Engineer: The target is a carrier domain-containing protein from an Anaerolineae bacterium: MTEEAIYGRLRTFICQELLHRPNYPLEPETSLIAGGLIDSFSLVQIGFFVEDEFQVRIPDKDFNVENLDTLQAISHYVVKALHR

The starting design is a 93-residue minibinder: NEEAKEKLKEIREKLALAFMEVFRRHGAKGEEKREFLKKAKEIVDEVLDEVEKKGIIEPEEIKEALIKKMKKKGGKDKKFKRYFKIAIKNFNR

Backbone model:
Amino acid sequence: MTEEAIYGRLRTFICQELLHRPNYPLEPETSLIAGGLIDSFSLVQIGFFVEDEFQVRIPDKDFNVENLDTLQAISHYVVKALHR
Amino acid sequence: NEEAKEKLKEIREKLALAFMEVFRRHGAKGEEKREFLKKAKEIVDEVLDEVEKKGIIEPEEIKEALIKKMKKKGGKDKKFKRYFKIAIKNFNR
Repeated sequence: MTEEAIYGRLRTFICQELLHRPNYPLEPETSLIAGGLIDSFSLVQIGFFVEDEFQVRIPDKDFNVENLDTLQAISHYVVKALHR
Repeated sequence: NEEAKEKLKEIREKLALAFMEVFRRHGAKGEEKREFLKKAKEIVDEVLDEVEKKGIIEPEEIKEALIKKMKKKGGKDKKFKRYFKIAIKNFNR
């Protein structure tokens, strides 16, 4: 699965399910948590979505803003995990 | 009041991680895990809004409020209720 496909599914989930605004102009580098767009519960919701959708388990220690604060970072993480 | 908001934000962060850990560790799977997290978030949001209005920031008082709300809103799901209690017990370690 390509990084572009992973990015598109993550973007759709975040905009539709978390923001309730399917057309929100979410960019690859938009700060999700640090910028206040979503909260820490939403980040865990993203992590559970990633587990179900891509069969990628993000370790508890990696659930933080340093690793997962943008669509680009999450997509990159998932792609790397799939190619381990 | 700004200090209280910051403490409650920190408590919310700790609660989110505690629920993640418990739902992963204690057998919640797939869609059940996602549904449990949604229910937990609803309860946490309501309680933290209520305690902020009252100026309550002590973790033990917040734990009591969370358990009380969970008993009212947790429904009939004994597994959810058990895991919720475990997460609340552990979040401020």

How does it sit?

Analyst: Its first two helices cover target F41, V44 and F48, ringed by salt bridges to target D39, E51, D52 and D60. Every structure and binding effect here is computed, not measured.

Engineer: Binder R12 and L15 touch target F41, while R12 pairs with target D39 and binder K33 with target E51. Which way does binding move with R12H/L15S/K33F?

Analyst: Sharply downward, in the prediction. Binder F33 reaches target V44 and F48, but both salt bridges vanish and serine only grazes F41, probably costing more than the ring adds.

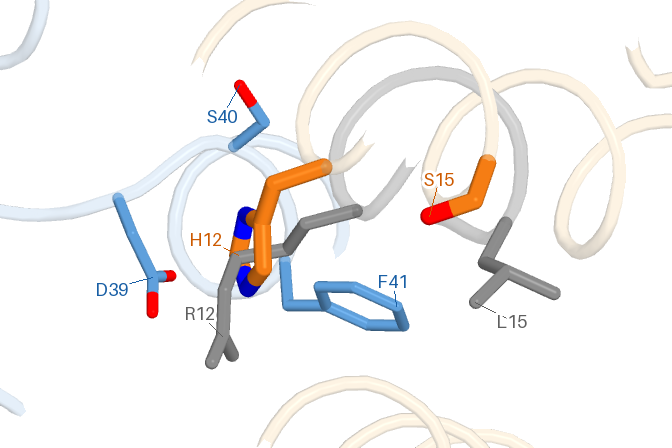
R12H and L15S near target D39 and F41, with old side chains gray, new ones orange and target residues blue. Dashes in these pictures mark polar contacts in a single prediction; the text counts only contacts that most of the models share.

Engineer: Does E32Q/K33R/K38L/D77N make association less stable? Of these binder residues, only K33 has firm contacts, with target F48 and E51.

Analyst: No, predicted stability is about the same. Binder R33 adds a bridge to target D52, perhaps offset by lost packing at binder L15 and R34. The starting design remains the template.

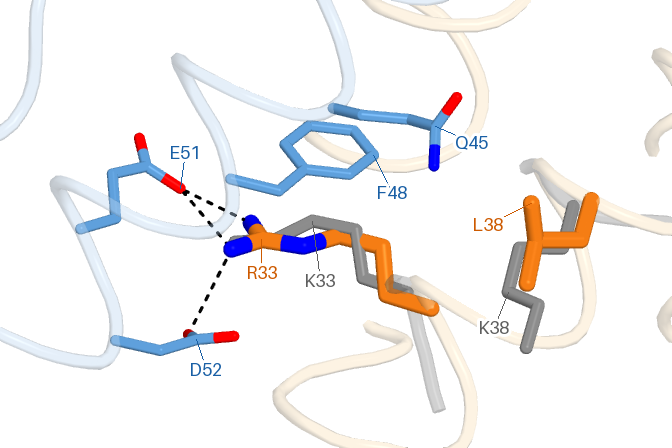
K33R and K38L near target Q45, F48, E51 and D52.

Engineer: Does A16F/M20Y/E21R/K33Y leave binding unchanged? Binder A16 sits against target S40 and F41, and binder M20 against target V44, F48, D60 and F63.

Analyst: No, modelled binding falls steeply. Binder Y33 cannot form the salt bridge, and binder R12 and L15 lose their packing on target F41. The added rings may crowd the first helix away.

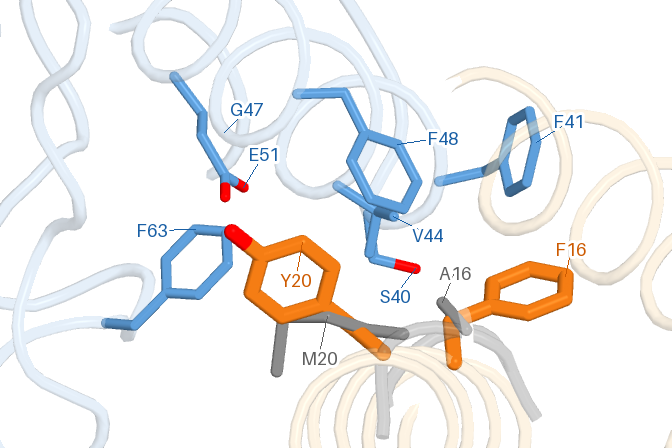
M20Y and A16F near target S40, F41, V44, F48 and F63.

Engineer: Binder L37 touches target F41, V44, Q45 and F48, and the binder's own V44 touches F41. How does L37D/V44M affect recognition?

Analyst: Predicted recognition suffers badly, and no reliable pose emerges. Burying aspartate's charge against a hydrophobic patch is the likely problem, though neither mutation is isolated.

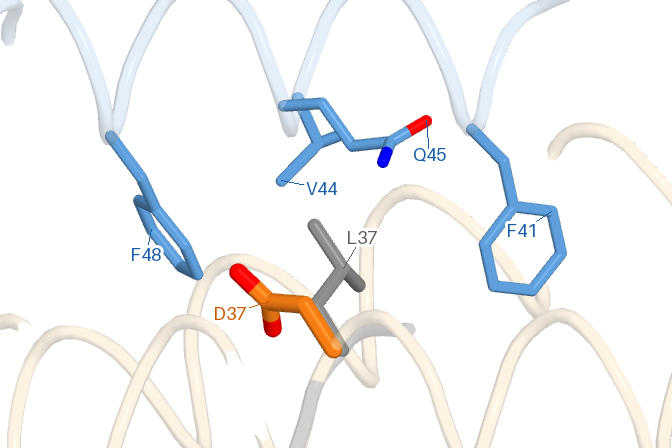
L37D, laid onto the template's pose, near target F41, V44, Q45 and F48.

Engineer: What would you expect from R24Q/K33R/K38Y/V44L? Binder R24 bridges target E51 and D60 and hydrogen-bonds to the target's I58 backbone.

Analyst: Expect much weaker binding. The placement is too uncertain to read contacts, but glutamine lacks the charge those bridges need, a plausible cause.

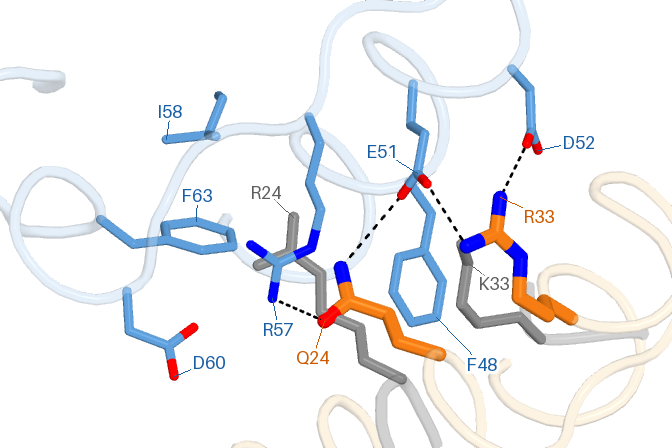
R24Q and K33R near target E51, D52, I58 and D60.

Engineer: Where does M20R/K33R/R34K/K41R take binding? Binder M20, K33 and R34 all touch target F48, and binder K41 rests on target F41.

Analyst: Upward, as computed, and this becomes the template. Binder R20 keeps most of methionine's packing while bonding to target D60 and the I58 backbone. Binder R41 adds bonds to target D39, S42 and Q45, and binder R33 takes over target D52 from position 34. Arginine probably suits a hydrophobic patch with an acidic rim, although no single mutation can be credited.

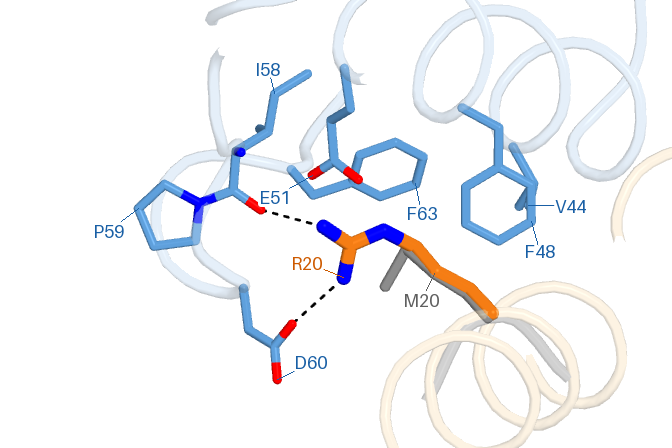
M20R near target V44, F48, I58, D60 and F63.

Engineer: Binder R12 pairs with target D39, and binder R20 and R24 with target D60. Does R12T/E13K/R20A/R24E destabilise association?

Analyst: Yes, the modelled complex is far less stable. Binder E24 pairs with target R57, but that apparently cannot replace three arginines' bridges and much of their packing.

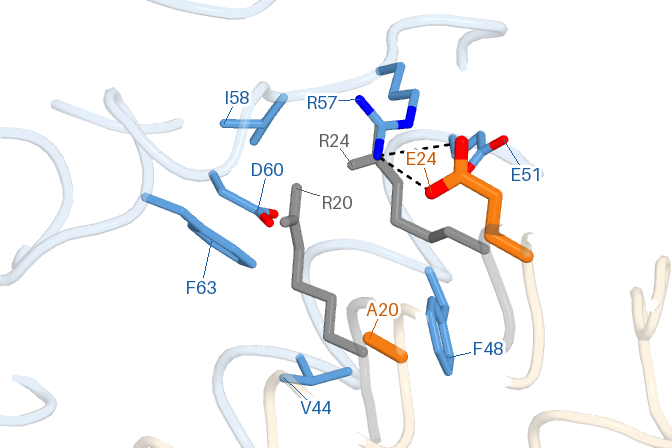
R20A and R24E near target F48, E51, R57 and D60.

Engineer: Binder F19 and F23 touch target F41 and F48 respectively, and binder R41 bonds to target D39, S42 and Q45. Is binding unchanged by F19M/F23L/R41S/F91L?

Analyst: Yes, roughly, in the prediction, so the template stays. Binder M19, L23 and S41 still meet those rings. The polar bonds of R41 disappear, suggesting they are dispensable here.

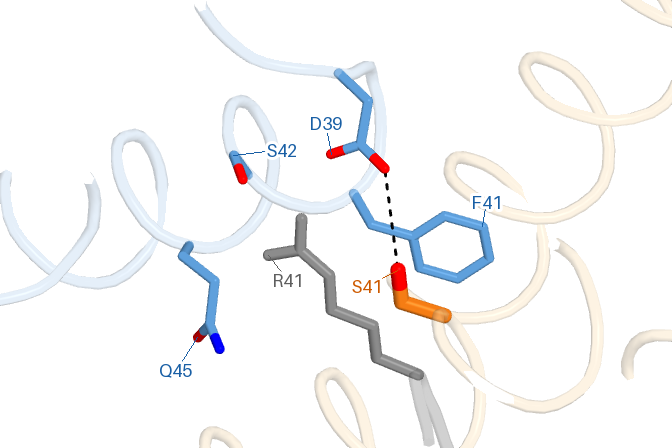
R41S near target D39, F41, S42 and Q45.

Engineer: What does L17A/F19W do to recognition? Binder L17 lies against target F63, and binder F19 against target F41.

Analyst: Recognition is predicted to suffer. Tryptophan keeps the F41 contact, but alanine loses F63 and binder R20 comes off target F48. The shortened side chain at 17 may be responsible.

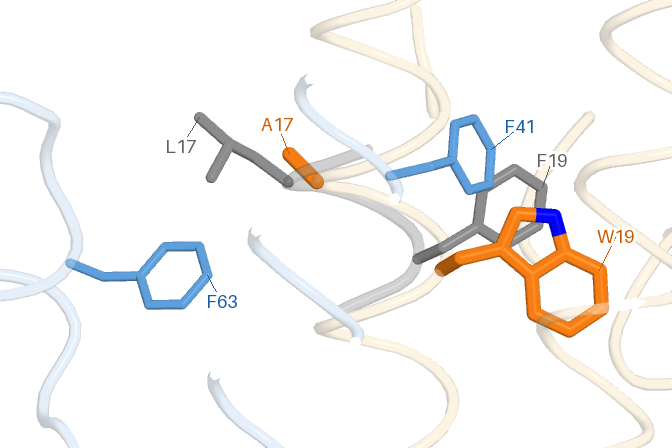
F19W and L17A near target F41 and F63.

Engineer: What should I expect from R12K/F23L/K63I? Binder R12 meets target D39 and F41, binder F23 meets target F48, and binder K63 has no lasting target contact.

Analyst: Expect stronger binding, making this the template. Binder K12 keeps the bridge and adds packing against D39, while binder L23 still touches F48. These small differences do not clearly explain the gain.

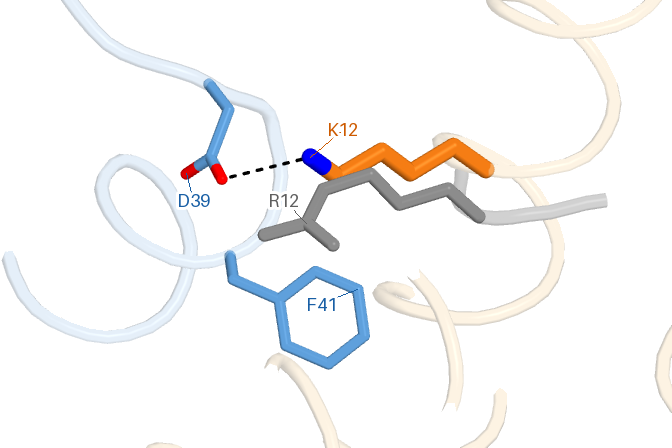
R12K near target D39 and F41.

Engineer: Binder F19 touches target F41, and binder R33 now touches only target F48. Which direction does binding take with F19H/R33W?

Analyst: It stays flat in the prediction, and the template is kept. Binder W33 spreads across target F13, Q45, F48 and F49, but binder R24 loses its bridge to target D60, possibly cancelling the benefit.

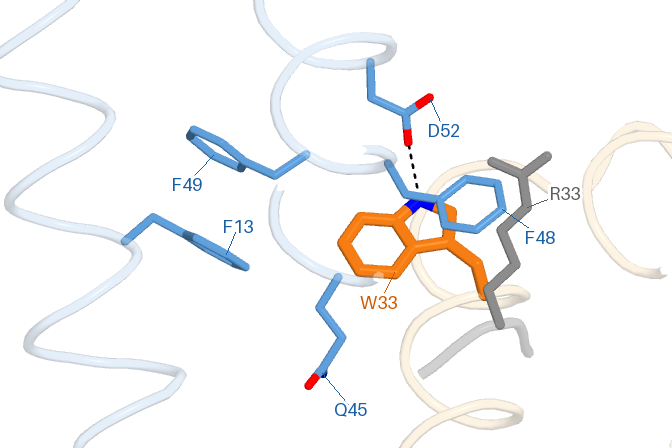
R33W near target F13, Q45, F48, F49 and D52.

Engineer: Is association less stable with K12I/A16L/R33M/A40Y? Binder K12 pairs with target D39, and binder A16 nestles against target S40 and F41.

Analyst: Yes, computed stability drops greatly. Binder I12 loses contact, and although binder L16 and Y40 touch target F41, binder F19 and L37 leave it. Added bulk may displace the existing packing.

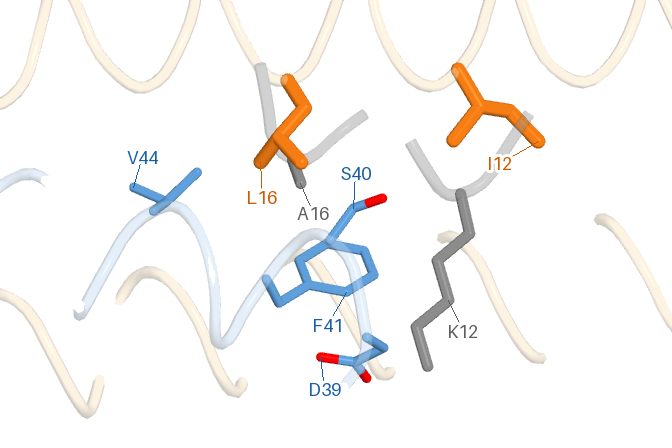
A16L and K12I near target D39, S40, F41 and V44.

Engineer: Does binding hold steady with A16V/R41E? That changes the same alanine, plus the binder arginine paired with target D39.

Analyst: No, predicted binding goes far down. Binder E41 puts a negative charge beside D39, and binder L37 loses target F41. Since serine was tolerated at binder position 41, repulsion or valine's bulk seems likelier than the missing bridge alone.

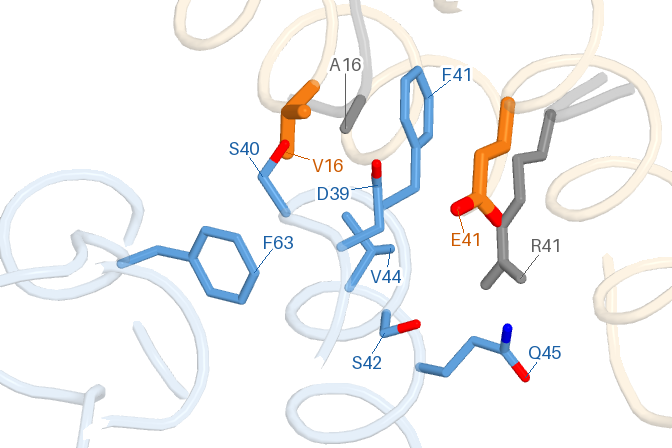
R41E and A16V near target D39, S40 and F41.

Engineer: Binder R20 bonds to target E51, I58 and D60, while binder R41 and V44 touch target F41. How does recognition fare with R20P/R33K/R41H/V44N?

Analyst: Far worse, by prediction, with no dependable pose. Proline probably disturbs the first helix while removing those bonds, and asparagine makes a hydrophobic contact polar.

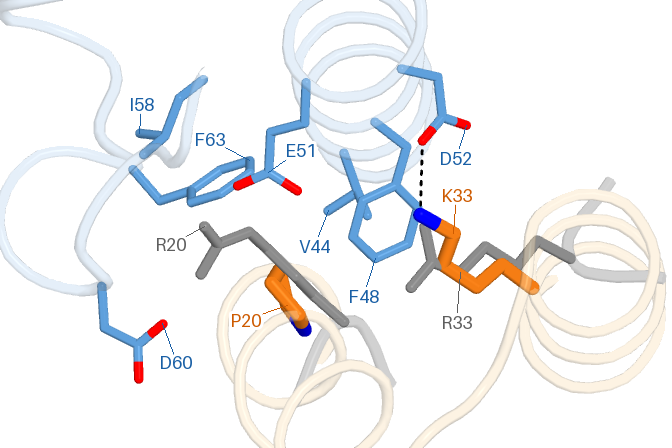
R20P and R33K near target F48, E51, D52 and D60.

Engineer: What would L23W/R24K/K34Y bring? Binder L23 and R24 touch target F48, R24 bridges target E51 and D60, and binder K34 pairs with target E17.

Analyst: Expect far weaker binding. Binder K24 keeps only D60, although binder R33 and Y34 gain contacts. Lysine may be a poor substitute for arginine's broad charged group, or tryptophan may crowd F48.

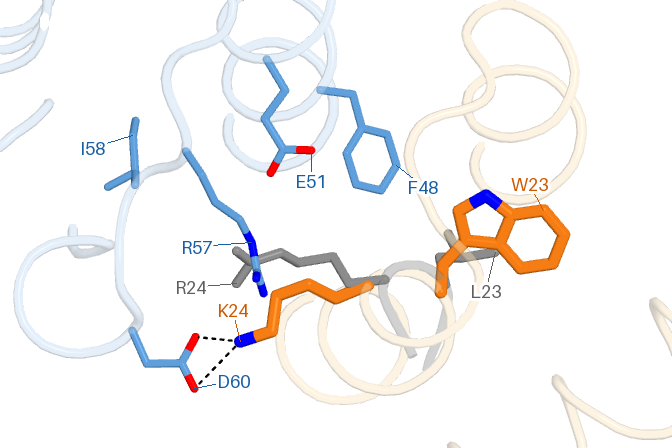
R24K and L23W near target F48, E51 and D60.

Engineer: Binder F19 rests on target F41, while binder K38 has no persistent target contact. Which way does F19W/K38E shift binding?

Analyst: Upward, in the prediction, so both mutations are kept. Binder W19 stays on F41, binder E38 brushes target Q45, and binder R33 regains its bridge to target D52. The larger ring may pack better, which would point to L17A in the earlier decline, but K38E could also contribute.

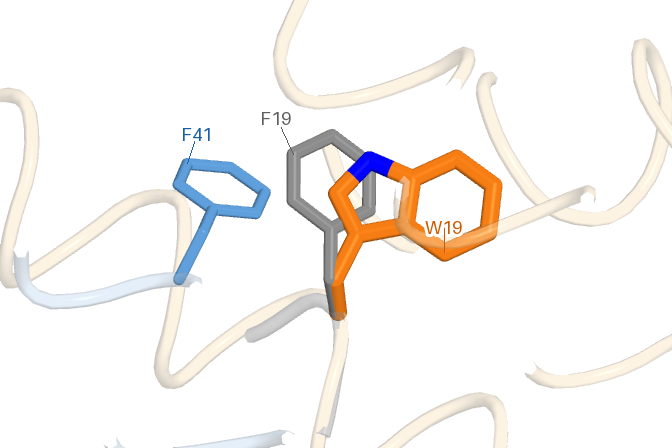
F19W near target F41.

Engineer: Which design is best overall?

Analyst: This variant, predicted to bind far better than the start, with a confidently modelled interface. It carries R12K/F19W/M20R/F23L/K33R/R34K/K38E/K41R/K63I: NEEAKEKLKEIKEKLALAWREVLRRHGAKGEERKEFLEKAREIVDEVLDEVEKKGIIEPEEIIEALIKKMKKKGGKDKKFKRYFKIAIKNFNR

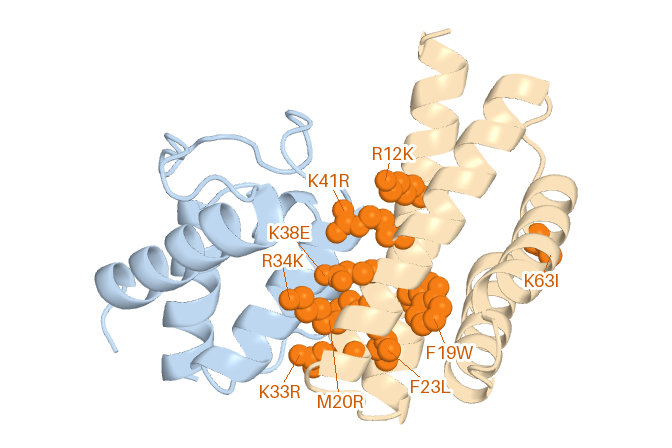
The final complex, with the target pale blue, the binder pale orange and side chains that differ from the start as orange spheres.

Engineer: What does this target want from a binder?

Analyst: The predictions favor hydrophobic cover ringed by positive charge. Binder L37 spans the central patch, with binder W19 and V44 on target F41, binder L23 on target F48, and binder L17 on target F63. Binder arginines at 20 and 24 combine packing with bonds around target D60, while lysine or arginine at 12 pairs with target D39. Binder positions 33 and 41 suit arginine but appear more forgiving.

Because mutations came in groups, the cautions are inferences: avoid enlarging binder A16, shortening L17, putting proline in the first helix, removing the arginines at 20 and 24, or placing acids at binder positions 37 and 41.